# A nanobody against a Lactobacillus FeS cluster biogenesis protein

The surface covered by the binder in this study consists of a short helical stretch, the loops around it and a little neighbouring strand, together with the target's amino-terminal segment. It presents a mixture of hydrophobic, polar and acidic side chains. The target is an FeS cluster biogenesis domain-containing protein from Lactobacillus, and the binder is a nanobody (VHH) of 121 residues.

Target sequence: MSNSESVKMNVKAGAADKIKKSVKDGQVVLLSLNDGSNKYSNIAGSCAAGTRFQFVVLDQQDPDFSLRVENNAGLDLYTSPAEMQYLGNDLVVDEKNAAISLADDSGVIDAAMTVSENN

Starting nanobody: QWQLVESGGGLVQAGGSLRLSCTASGFTVSKKPMGWYRQTAGNEREWVALITAGGRILYADSVKGRFTISRDNAKNTVYLQMNSLKPEDTAVYYCTAYTPDERTGKSVQYWGQGTPVTVSS

This is the structural model for those sequences.
């Protein structure tokens, strides 16, 4: 018998506040690569070291992003297997100096995520 | 250069089991997320299972408790053990890997050729 692990994210209060400013009732949020690999990317390739991510705010859930991400910020949050290739355990989203960061148990993944209202 | 080859598909009666194999060449499976998708005629591909380089395992709700993904690093192979099969599991099953393109930094998804599975009632 296999038990699937859930995808969980700890969203710190400052980051939650910043993200929620862009999110209206009924909207969904995607954790999405921002590296040119998908239709939400607004950067073709990367000029900086490391993998780029963003939160994408949508009116309707995208079936390609079917992995529910449990979180403490009340976000209707999803991602996809493509993003999970870069994500380890113990995901934390934090805010420092007005930048939203994403980290896992191996350290910081993206120090300056964006929130995009894309739909 | 980099290839994924699936095998193990076939015809099985409902309630039966199959084990799919996906052998990689040109890269090591332990370093890449590996997964399975399936596709029925006329529909988009449906994600089935993923195992990460660190061993996190995720399944689509439709297969939880029936399918098990695993990895054999010595054989550079990923498996999908499919138990309690239903007619709605009939599809072509594809093995995938995800990796950044070293030249561009852009994520690239590699696909095998697919292995057909038919579950008869």
């Amino acid at each position: 018998m296999s038990n699937s692990e859930s995808v969980k994210m700890n969203v710190k209060a400052g980051a939650a506040d910043k993200i929620k400013k862009s999110v209206k009732d009924g909207q969904v949020v995607l954790l999405s690569l921002n590296d040119g690999s998908n239709k939400y990317s607004n950067i073709a390739g990367s000029c900086a070291a490391g993998t780029r991510f963003q939160f994408v705010v949508l009116d309707q859930q995208d079936p390609d992003f079917s992995l529910r991400v449990e979180n403490n910020a009340g976000l209707d949050l999803y991602t996809s297997p493509a993003e999970m290739q870069y994500l380890g355990n113990d995901l934390v989203v934090d805010e420092k100096n007005a930048a939203i960061s994403l980290a896992d148990d191996s350290g910081v993944i993206d120090a300056a995520m964006t929130v995009s209202e894309n739909n | 250069q980099w290839q994924l080859v699936e095998s193990g598909g076939g015809l099985v009666q409902a309630g039966g089991s199959l084990r799919l194999s996906c052998t990689a060449s040109g890269f090591t499976v332990s370093k890449k997320p590996m997964g399975w998708y399936r596709q029925t005629a006329g529909n988009e591909r449906e994600w089935v299972a993923l195992i990460t380089a660190g061993g996190r395992i995720l399944y689509a709700d439709s297969v939880k408790g029936r399918f098990t993904i695993s990895r054999d690093n010595a054989k550079n192979t990923v498996y999908l053990q499919m138990n309690s099969l239903k007619p709605e599991d009939t599809a072509v099953y594809y093995c995938t890997a995800y990796t950044p393109d070293e030249r561009t930094g852009k994520s690239v998804q590699y696909w095998g050729q697919g292995t057909p599975v038919t579950v008869s009632s």

All structures and outcomes described here are computed predictions that no experiment has verified. Residues are numbered sequentially along each chain, without an antibody numbering scheme. Each variant makes one substitution in the incumbent, the best design so far. The first incumbent is the starting nanobody, whose placement on the target is uncertain.

## 1. Valine in place of Leu58

The variant with valine in place of Leu58, in the binder's second complementarity-determining region (CDR2), is predicted to bind more weakly than the incumbent. Valine is shorter than leucine and branches closer to the backbone, so it may offer less hydrophobic reach. Neither design has a dependable placement, however, and no particular contact can be blamed. Leucine stays.

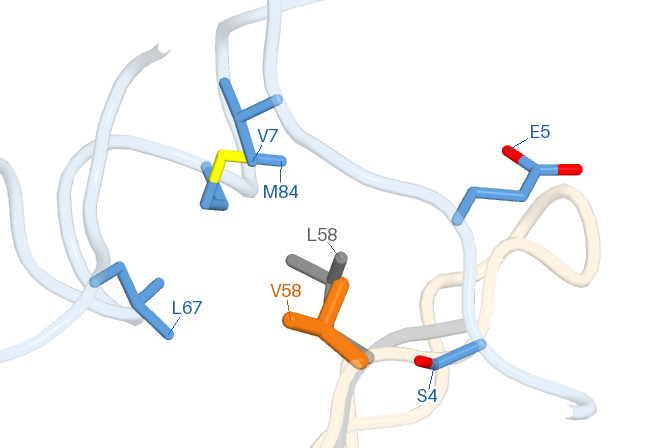
Valine (orange) in place of binder Leu58 (gray), with target residues in blue, including Glu5, Val7, Leu67 and Met84. In every panel, a dashed line is a polar contact in that particular model; some don't hold up in repeat predictions, and the text doesn't count them.

## 2. Leucine in place of Ile57

With leucine in place of Ile57 in CDR2, the nanobody is predicted to bind about as strongly as the incumbent. The two side chains are isomers of similar hydrophobicity, which is consistent with a neutral exchange. The binding geometry remains unresolved, and the substitution is not kept.

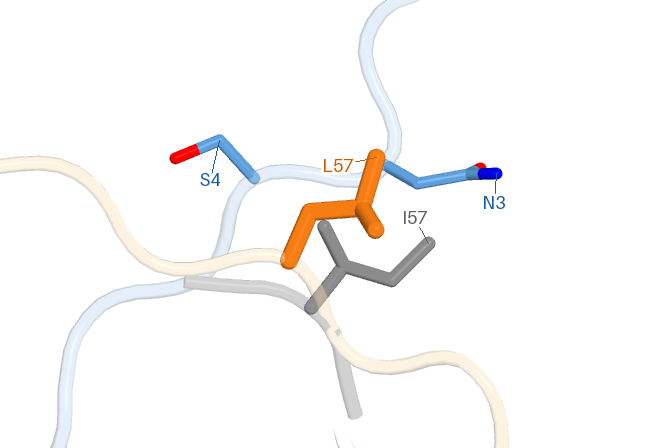
Leucine in place of binder Ile57, shown with target Asn3 and Ser4.

## 3. Aspartate in place of Ser107

The variant carrying aspartate in place of Ser107, in CDR3, is expected to engage the target less strongly than the incumbent does. A small neutral hydroxyl gives way to a carboxylate, which is costly to bury and could be repelled by an acidic surface. With neither complex well defined, this is only a conjecture. Serine is retained.

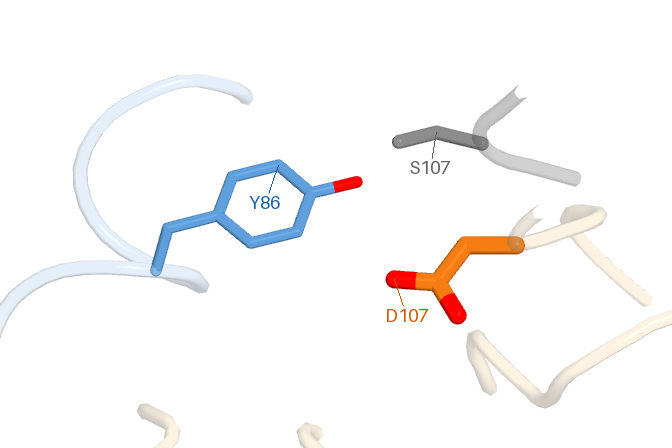
Aspartate in place of binder Ser107, with target Tyr86 and the old binder superimposed on the new pose.

## 4. Arginine in place of Ser107

Arginine in place of the binder's Ser107 is predicted to be neutral for binding. Since this much larger residue fares better than aspartate, size alone does not seem to govern the position. Positive charge brings no evident gain over serine either, and the nanobody still lacks a settled orientation. The incumbent stands.

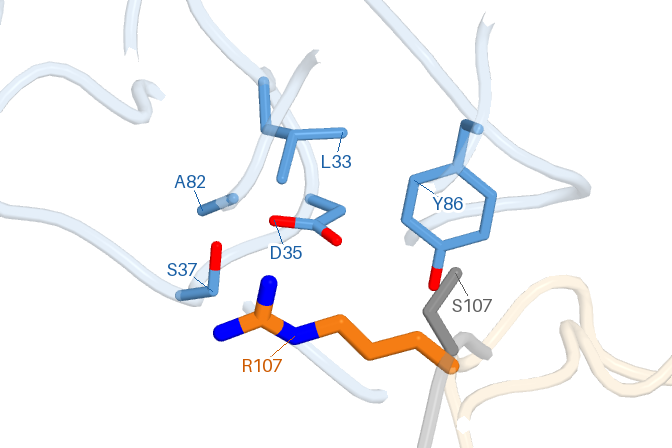
Arginine in place of binder Ser107, with target Leu33, Asp35, Ser37, Ala82 and Tyr86, and the old binder overlaid on the new pose.

## 5. Isoleucine in place of Ser107

A nanobody with isoleucine in place of Ser107 is predicted to show weaker binding than the incumbent. Isoleucine has no side-chain hydrogen-bond donor, a lack it shares with aspartate, whereas serine and arginine can both donate. That pattern suggests a useful role for a donor, although there are no reliable contacts here to confirm it. The variant is set aside.

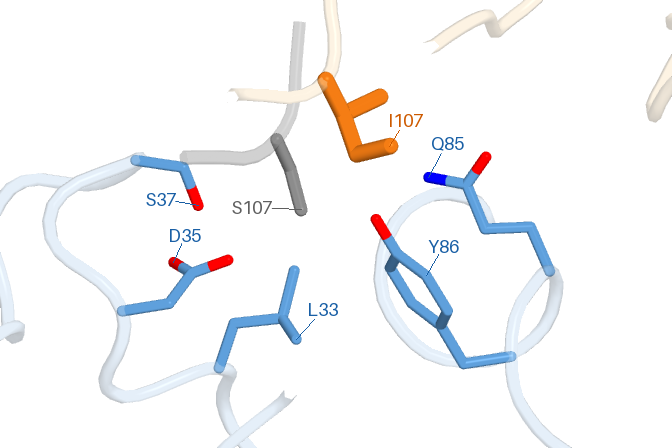
Isoleucine in place of binder Ser107, shown with target Leu33, Asp35, Ser37, Gln85 and Tyr86.

## 6. Serine in place of Thr99

With serine in place of Thr99 in CDR3, the nanobody is computed to bind more strongly than the incumbent. The model now gives it a defined position on the target, in which binder Ser99 only grazes Gln85 of the target's helix.

So marginal a contact does not explain the gain. Serine keeps threonine's hydroxyl but lacks its methyl branch, and the extra freedom may let CDR3 adopt a shape that suits the surface. This variant becomes the incumbent.

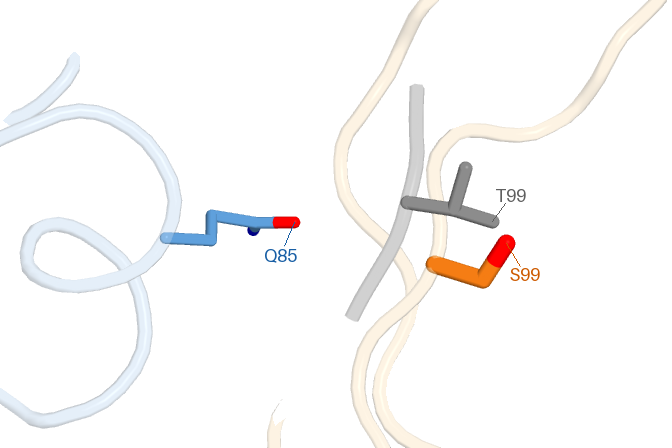
Serine in place of binder Thr99, shown with target Gln85.

## 7. Threonine in place of Ser107

The variant with threonine in place of Ser107 is expected to engage the target about as strongly as the new incumbent does. Binder Ser107 hydrogen-bonds through its backbone to target Asp35, and also bonds to target Gln85 and Tyr86. Threonine preserves the backbone bond and the link to Tyr86, exchanges the Gln85 bond for another to Asp35, and rests against target Leu33.

The retained hydroxyl appears to sustain a rearranged polar network, with gains and losses roughly in balance. Serine stays.

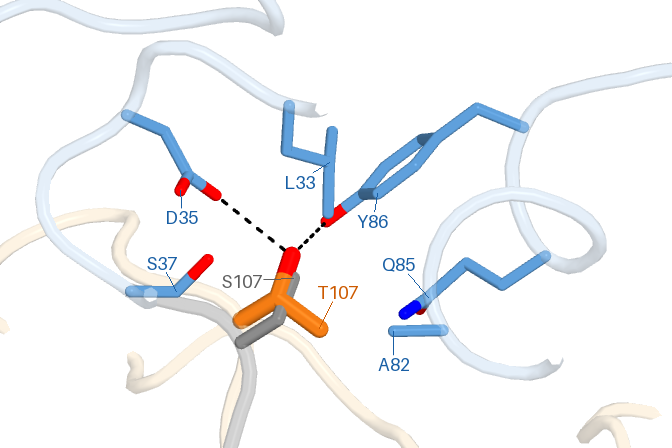
Threonine in place of binder Ser107, with target residues including Leu33, Asp35, Gln85 and Tyr86.

## 8. Aspartate in place of Leu50

Aspartate in place of Leu50, in CDR2, is predicted to hurt binding severely. In the incumbent, this leucine lies against Pro81 and Met84, the hydrophobic face of the target's helix. With aspartate, the nanobody can no longer be placed reliably.

A carboxylate here would have to shed water beside side chains that offer no hydrogen bonds in return. That penalty, added to the lost nonpolar contact, is a likely cause. Leucine is retained.

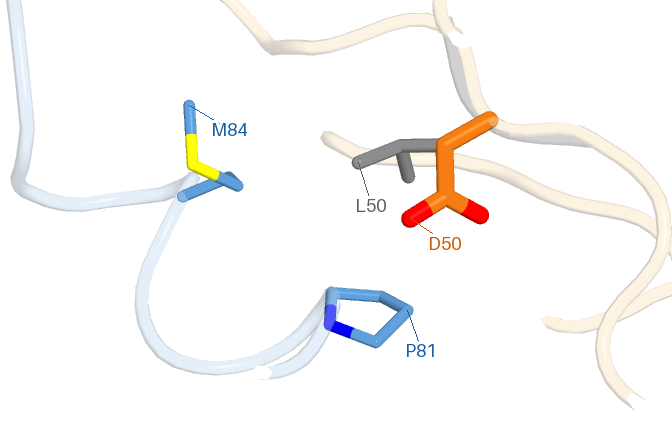
Aspartate in place of binder Leu50, with target Pro81 and Met84 and the variant superimposed on the earlier design's pose.

## 9. Threonine in place of Arg56

The variant with threonine in place of Arg56, in CDR2, is expected to bind far more weakly than the incumbent. The arginine lies along target Glu5 and Met84, forms a salt bridge with Glu5 and hydrogen-bonds to the backbone of target Gly88. It thus spans the amino-terminal segment and the region around the helix.

Threonine has neither the length nor the charge for this role, which probably explains why the modelled complex loses its definition. Arginine stays.

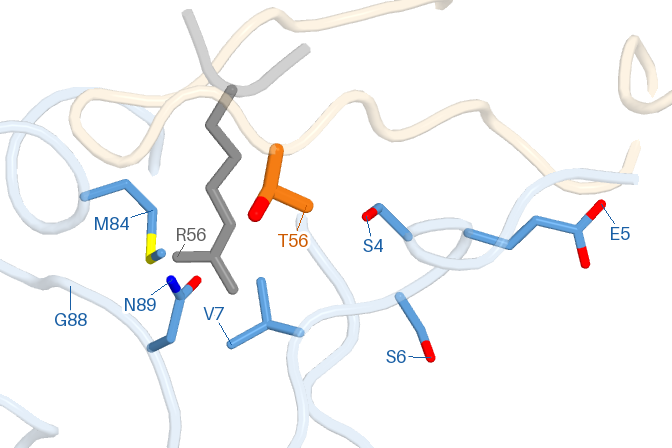
Threonine in place of binder Arg56, with target residues including Glu5, Met84, Gly88 and Asn89.

## 10. Leucine in place of Ile57, alongside Ser99

With leucine in place of Ile57, now in the nanobody carrying Ser99, predicted binding is about as strong as the incumbent's. Binder Ile57 makes a main-chain hydrogen bond with the main chain of target Glu5, whereas leucine instead contacts target Ser2.

Elsewhere, binder Arg56 loses its contact with target Met84, while a close approach of like charges, binder Glu44 and target Asp64, disappears. The favorable and unfavorable changes may cancel. The incumbent is unchanged.

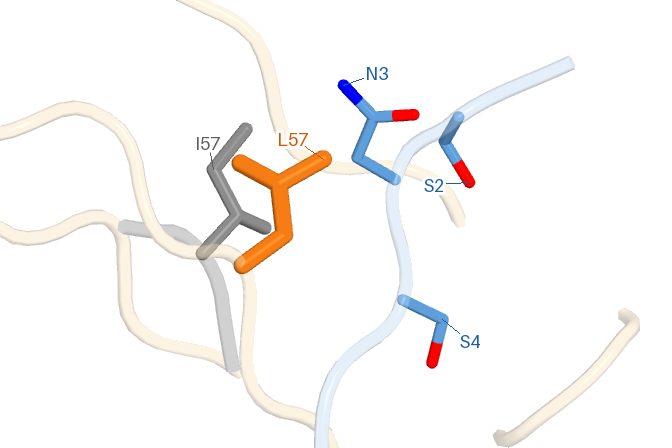
Leucine in place of binder Ile57, shown with target Ser2, Asn3 and Ser4.

## 11. Alanine in place of Thr104

The variant carrying alanine in place of Thr104, in CDR3, is expected to engage the target far less strongly than the incumbent does. The threonine merely brushes target Gly45 and Ser46, yet without it the binding geometry becomes uncertain.

These faint contacts do not account for so large a loss. Threonine's hydroxyl or branched shape may help to organize the binder's own loop. It is retained.

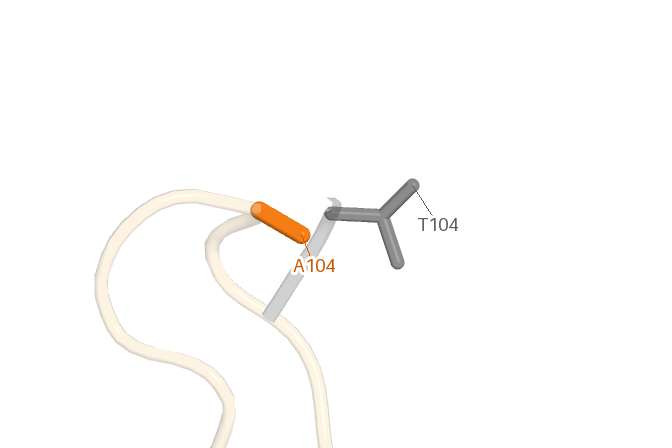
Alanine in place of binder Thr104, with no target residue near enough to be drawn.

## 12. Arginine in place of Pro100

Arginine in place of Pro100, in CDR3, is predicted to help binding. Proline makes only glancing contact with target Gln85 and Tyr86, while arginine settles against Tyr86. The hydrogen bond from binder Ser107 to target Gln85 is lost.

Arginine's long chain and flat guanidinium group are well suited to an aromatic neighbour, and the new contact plausibly outweighs the lost bond. Removing proline's backbone constraint may also contribute. This variant, carrying Ser99 and Arg100, becomes the incumbent.

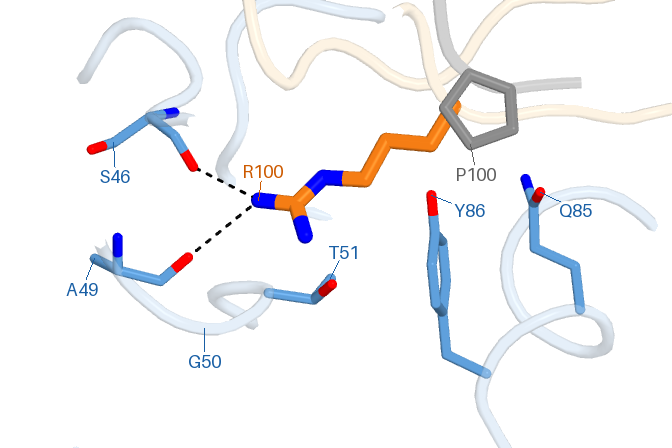
Arginine in place of binder Pro100, with target residues including Ala49, Gly50, Thr51, Gln85 and Tyr86.

## 13. Leucine in place of Arg56

A nanobody with leucine in place of Arg56 is expected to show weaker binding than the incumbent. Here the arginine has its earlier contacts with target Glu5, Met84 and Gly88, plus a hydrogen bond to target Asn89. Leucine only skims Met84 and Asn89.

Binder Thr52 gains contact with target Met84, but the neighbouring stretch of CDR2 loosens. Binder Ile57 loses its main-chain bond to target Glu5, and binder Leu58 and Tyr59 lose their contacts with target Glu5 and Ser4, respectively. Together with the threonine result, this suggests that arginine's reach and charge hold the target's amino-terminal segment against CDR2. Arginine stays.

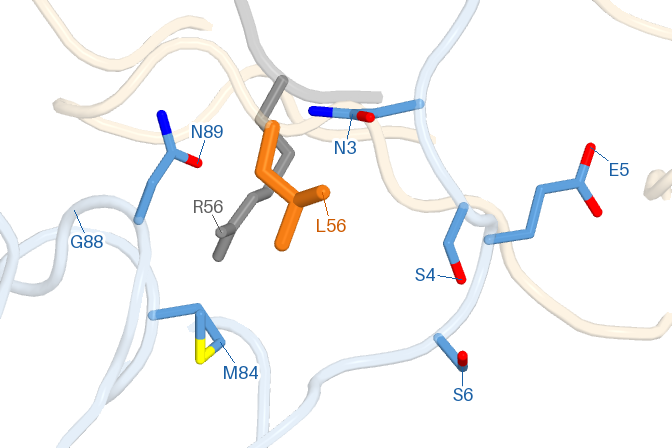
Leucine in place of binder Arg56, with target residues including Ser4, Glu5, Met84, Gly88 and Asn89.

## 14. Glutamate in place of Lys106

With glutamate in place of Lys106 in CDR3, the nanobody is computed to bind far more weakly than the incumbent. The lysine rests against target Gly36, whereas the glutamate variant has no trustworthy placement.

Lysine makes no salt bridge here, but Gly36 adjoins target Asp35, so reversing the charge may introduce repulsion from that loop. The substitution is discarded.

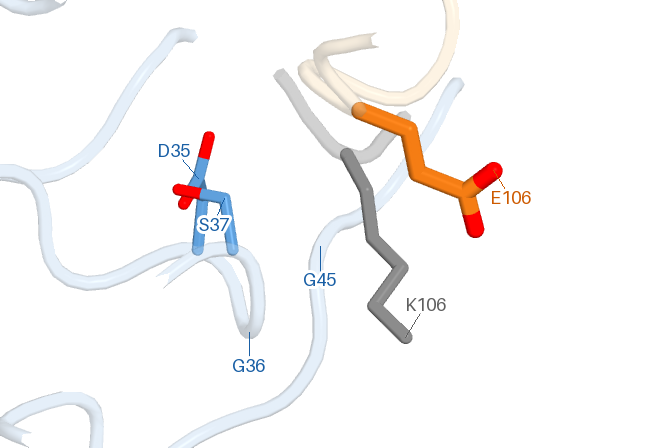
Glutamate in place of binder Lys106, with target Asp35, Gly36, Ser37 and Gly45 and the variant overlaid on the earlier design's pose.

## 15. Asparagine in place of Tyr98

The variant with asparagine in place of Tyr98, in CDR3, is expected to engage the target much less strongly than the incumbent does. The tyrosine covers Pro81 and Ala82 of the target's helix, and with asparagine the model no longer settles on a binding arrangement.

Aromatic rings associate well with proline rings and small aliphatic groups. A short polar amide probably cannot replace that broad surface. Tyrosine is retained.

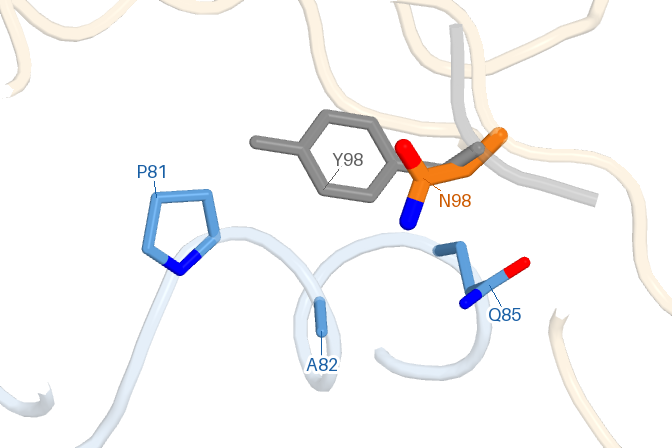
Asparagine in place of binder Tyr98, with target Pro81, Ala82 and Gln85 and the variant superimposed on the earlier design's pose.

## 16. Lysine in place of Arg103

Lysine in place of Arg103, in CDR3, is predicted to leave binding about the same. The arginine has only a light contact with target Cys47, and lysine finds no persistent partner. Binder Arg100 gains a hydrogen bond to target Thr51, while binder Arg56 loses its bond to target Asn89.

A charge-preserving exchange at the rim of the interface appears to matter little. The incumbent keeps arginine.

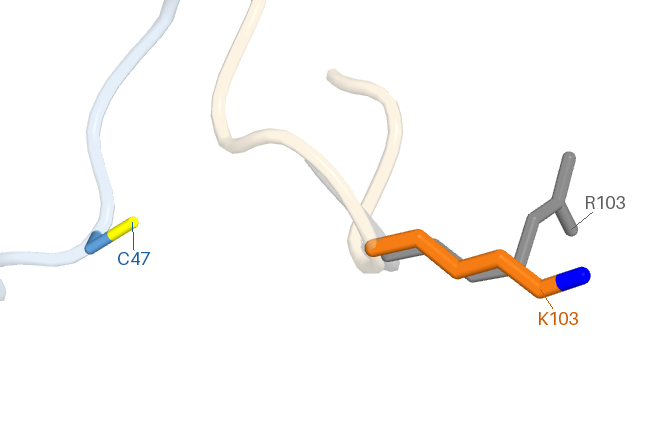
Lysine in place of binder Arg103, shown with target Cys47.

## 17. Leucine in place of Pro33

The variant with leucine in place of Pro33, in CDR1, is expected to bind far more strongly than the incumbent. Proline contacts target Gln85, whereas leucine reaches both Gln85 and Met84, extending the hydrophobic cover over the helix.

Contacts also shift elsewhere. Binder Arg56 gains a hydrogen bond to the backbone of target Ser6 and loses that to target Asn89, while binder Ile57 meets target Asn3. Binder Ser107 recovers its bond to target Gln85 and gives up hydrogen bonds to target Asp35 and Tyr86, although its backbone still bonds to Asp35. Better enclosure of Met84 is a plausible source of the gain, perhaps aided by these adjustments. The substitution is kept.

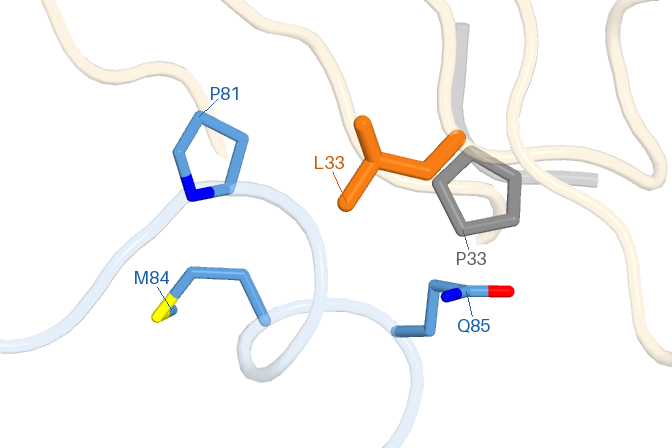
Leucine in place of binder Pro33, shown with target Pro81, Met84 and Gln85.

## The resulting design

The best design overall has leucine in place of Pro33, serine in place of Thr99 and arginine in place of Pro100. It is predicted to bind far more strongly than the starting nanobody, and its interface is modelled with confidence.

Final nanobody: QWQLVESGGGLVQAGGSLRLSCTASGFTVSKKLMGWYRQTAGNEREWVALITAGGRILYADSVKGRFTISRDNAKNTVYLQMNSLKPEDTAVYYCTAYSRDERTGKSVQYWGQGTPVTVSS

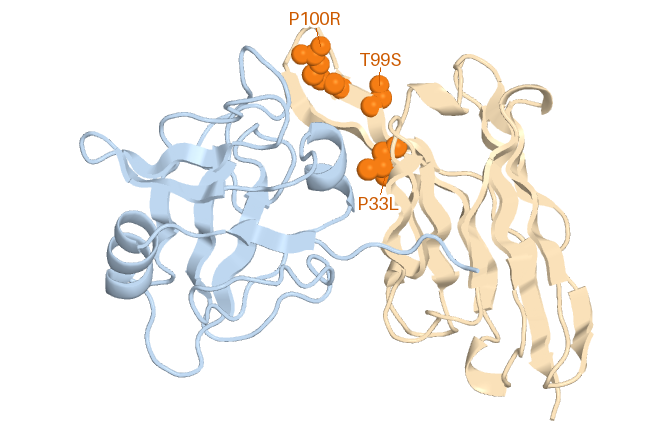
The whole final complex, with the target in pale blue, the binder in pale orange and the side chains that differ from the start as orange spheres.

## What this target wants from a binder

The predictions favor hydrophobic cover for the target's helix at Pro81, Ala82, Met84 and Gln85. Binder Leu33 and Leu50 supply aliphatic surface, and binder Tyr98 supplies an aromatic ring. The binder's framework Trp47 extends this patch to target Leu67, and its Leu58 extends it to target Val7.

Beside the patch, they favor a long, positive side chain at binder position 56, where arginine pairs with target Glu5 and bonds to the target backbone, with binder residues 57 to 59 lying along the amino-terminal segment. In CDR3, they favor serine at 99, arginine at 100 and threonine at 104, possibly in part for loop shape, since none is a principal contact in the final complex. Binder Lys106 and a small hydroxyl residue at 107 suit the target loop around Asp35 and Gly36.

Conservative exchanges at binder positions 57 and 103 appear tolerated. The predictions disfavor negative charge at 50, 106 or 107, isoleucine at 107, shorter uncharged residues at 56, and the smaller side chains tried at 58, 98 and 104.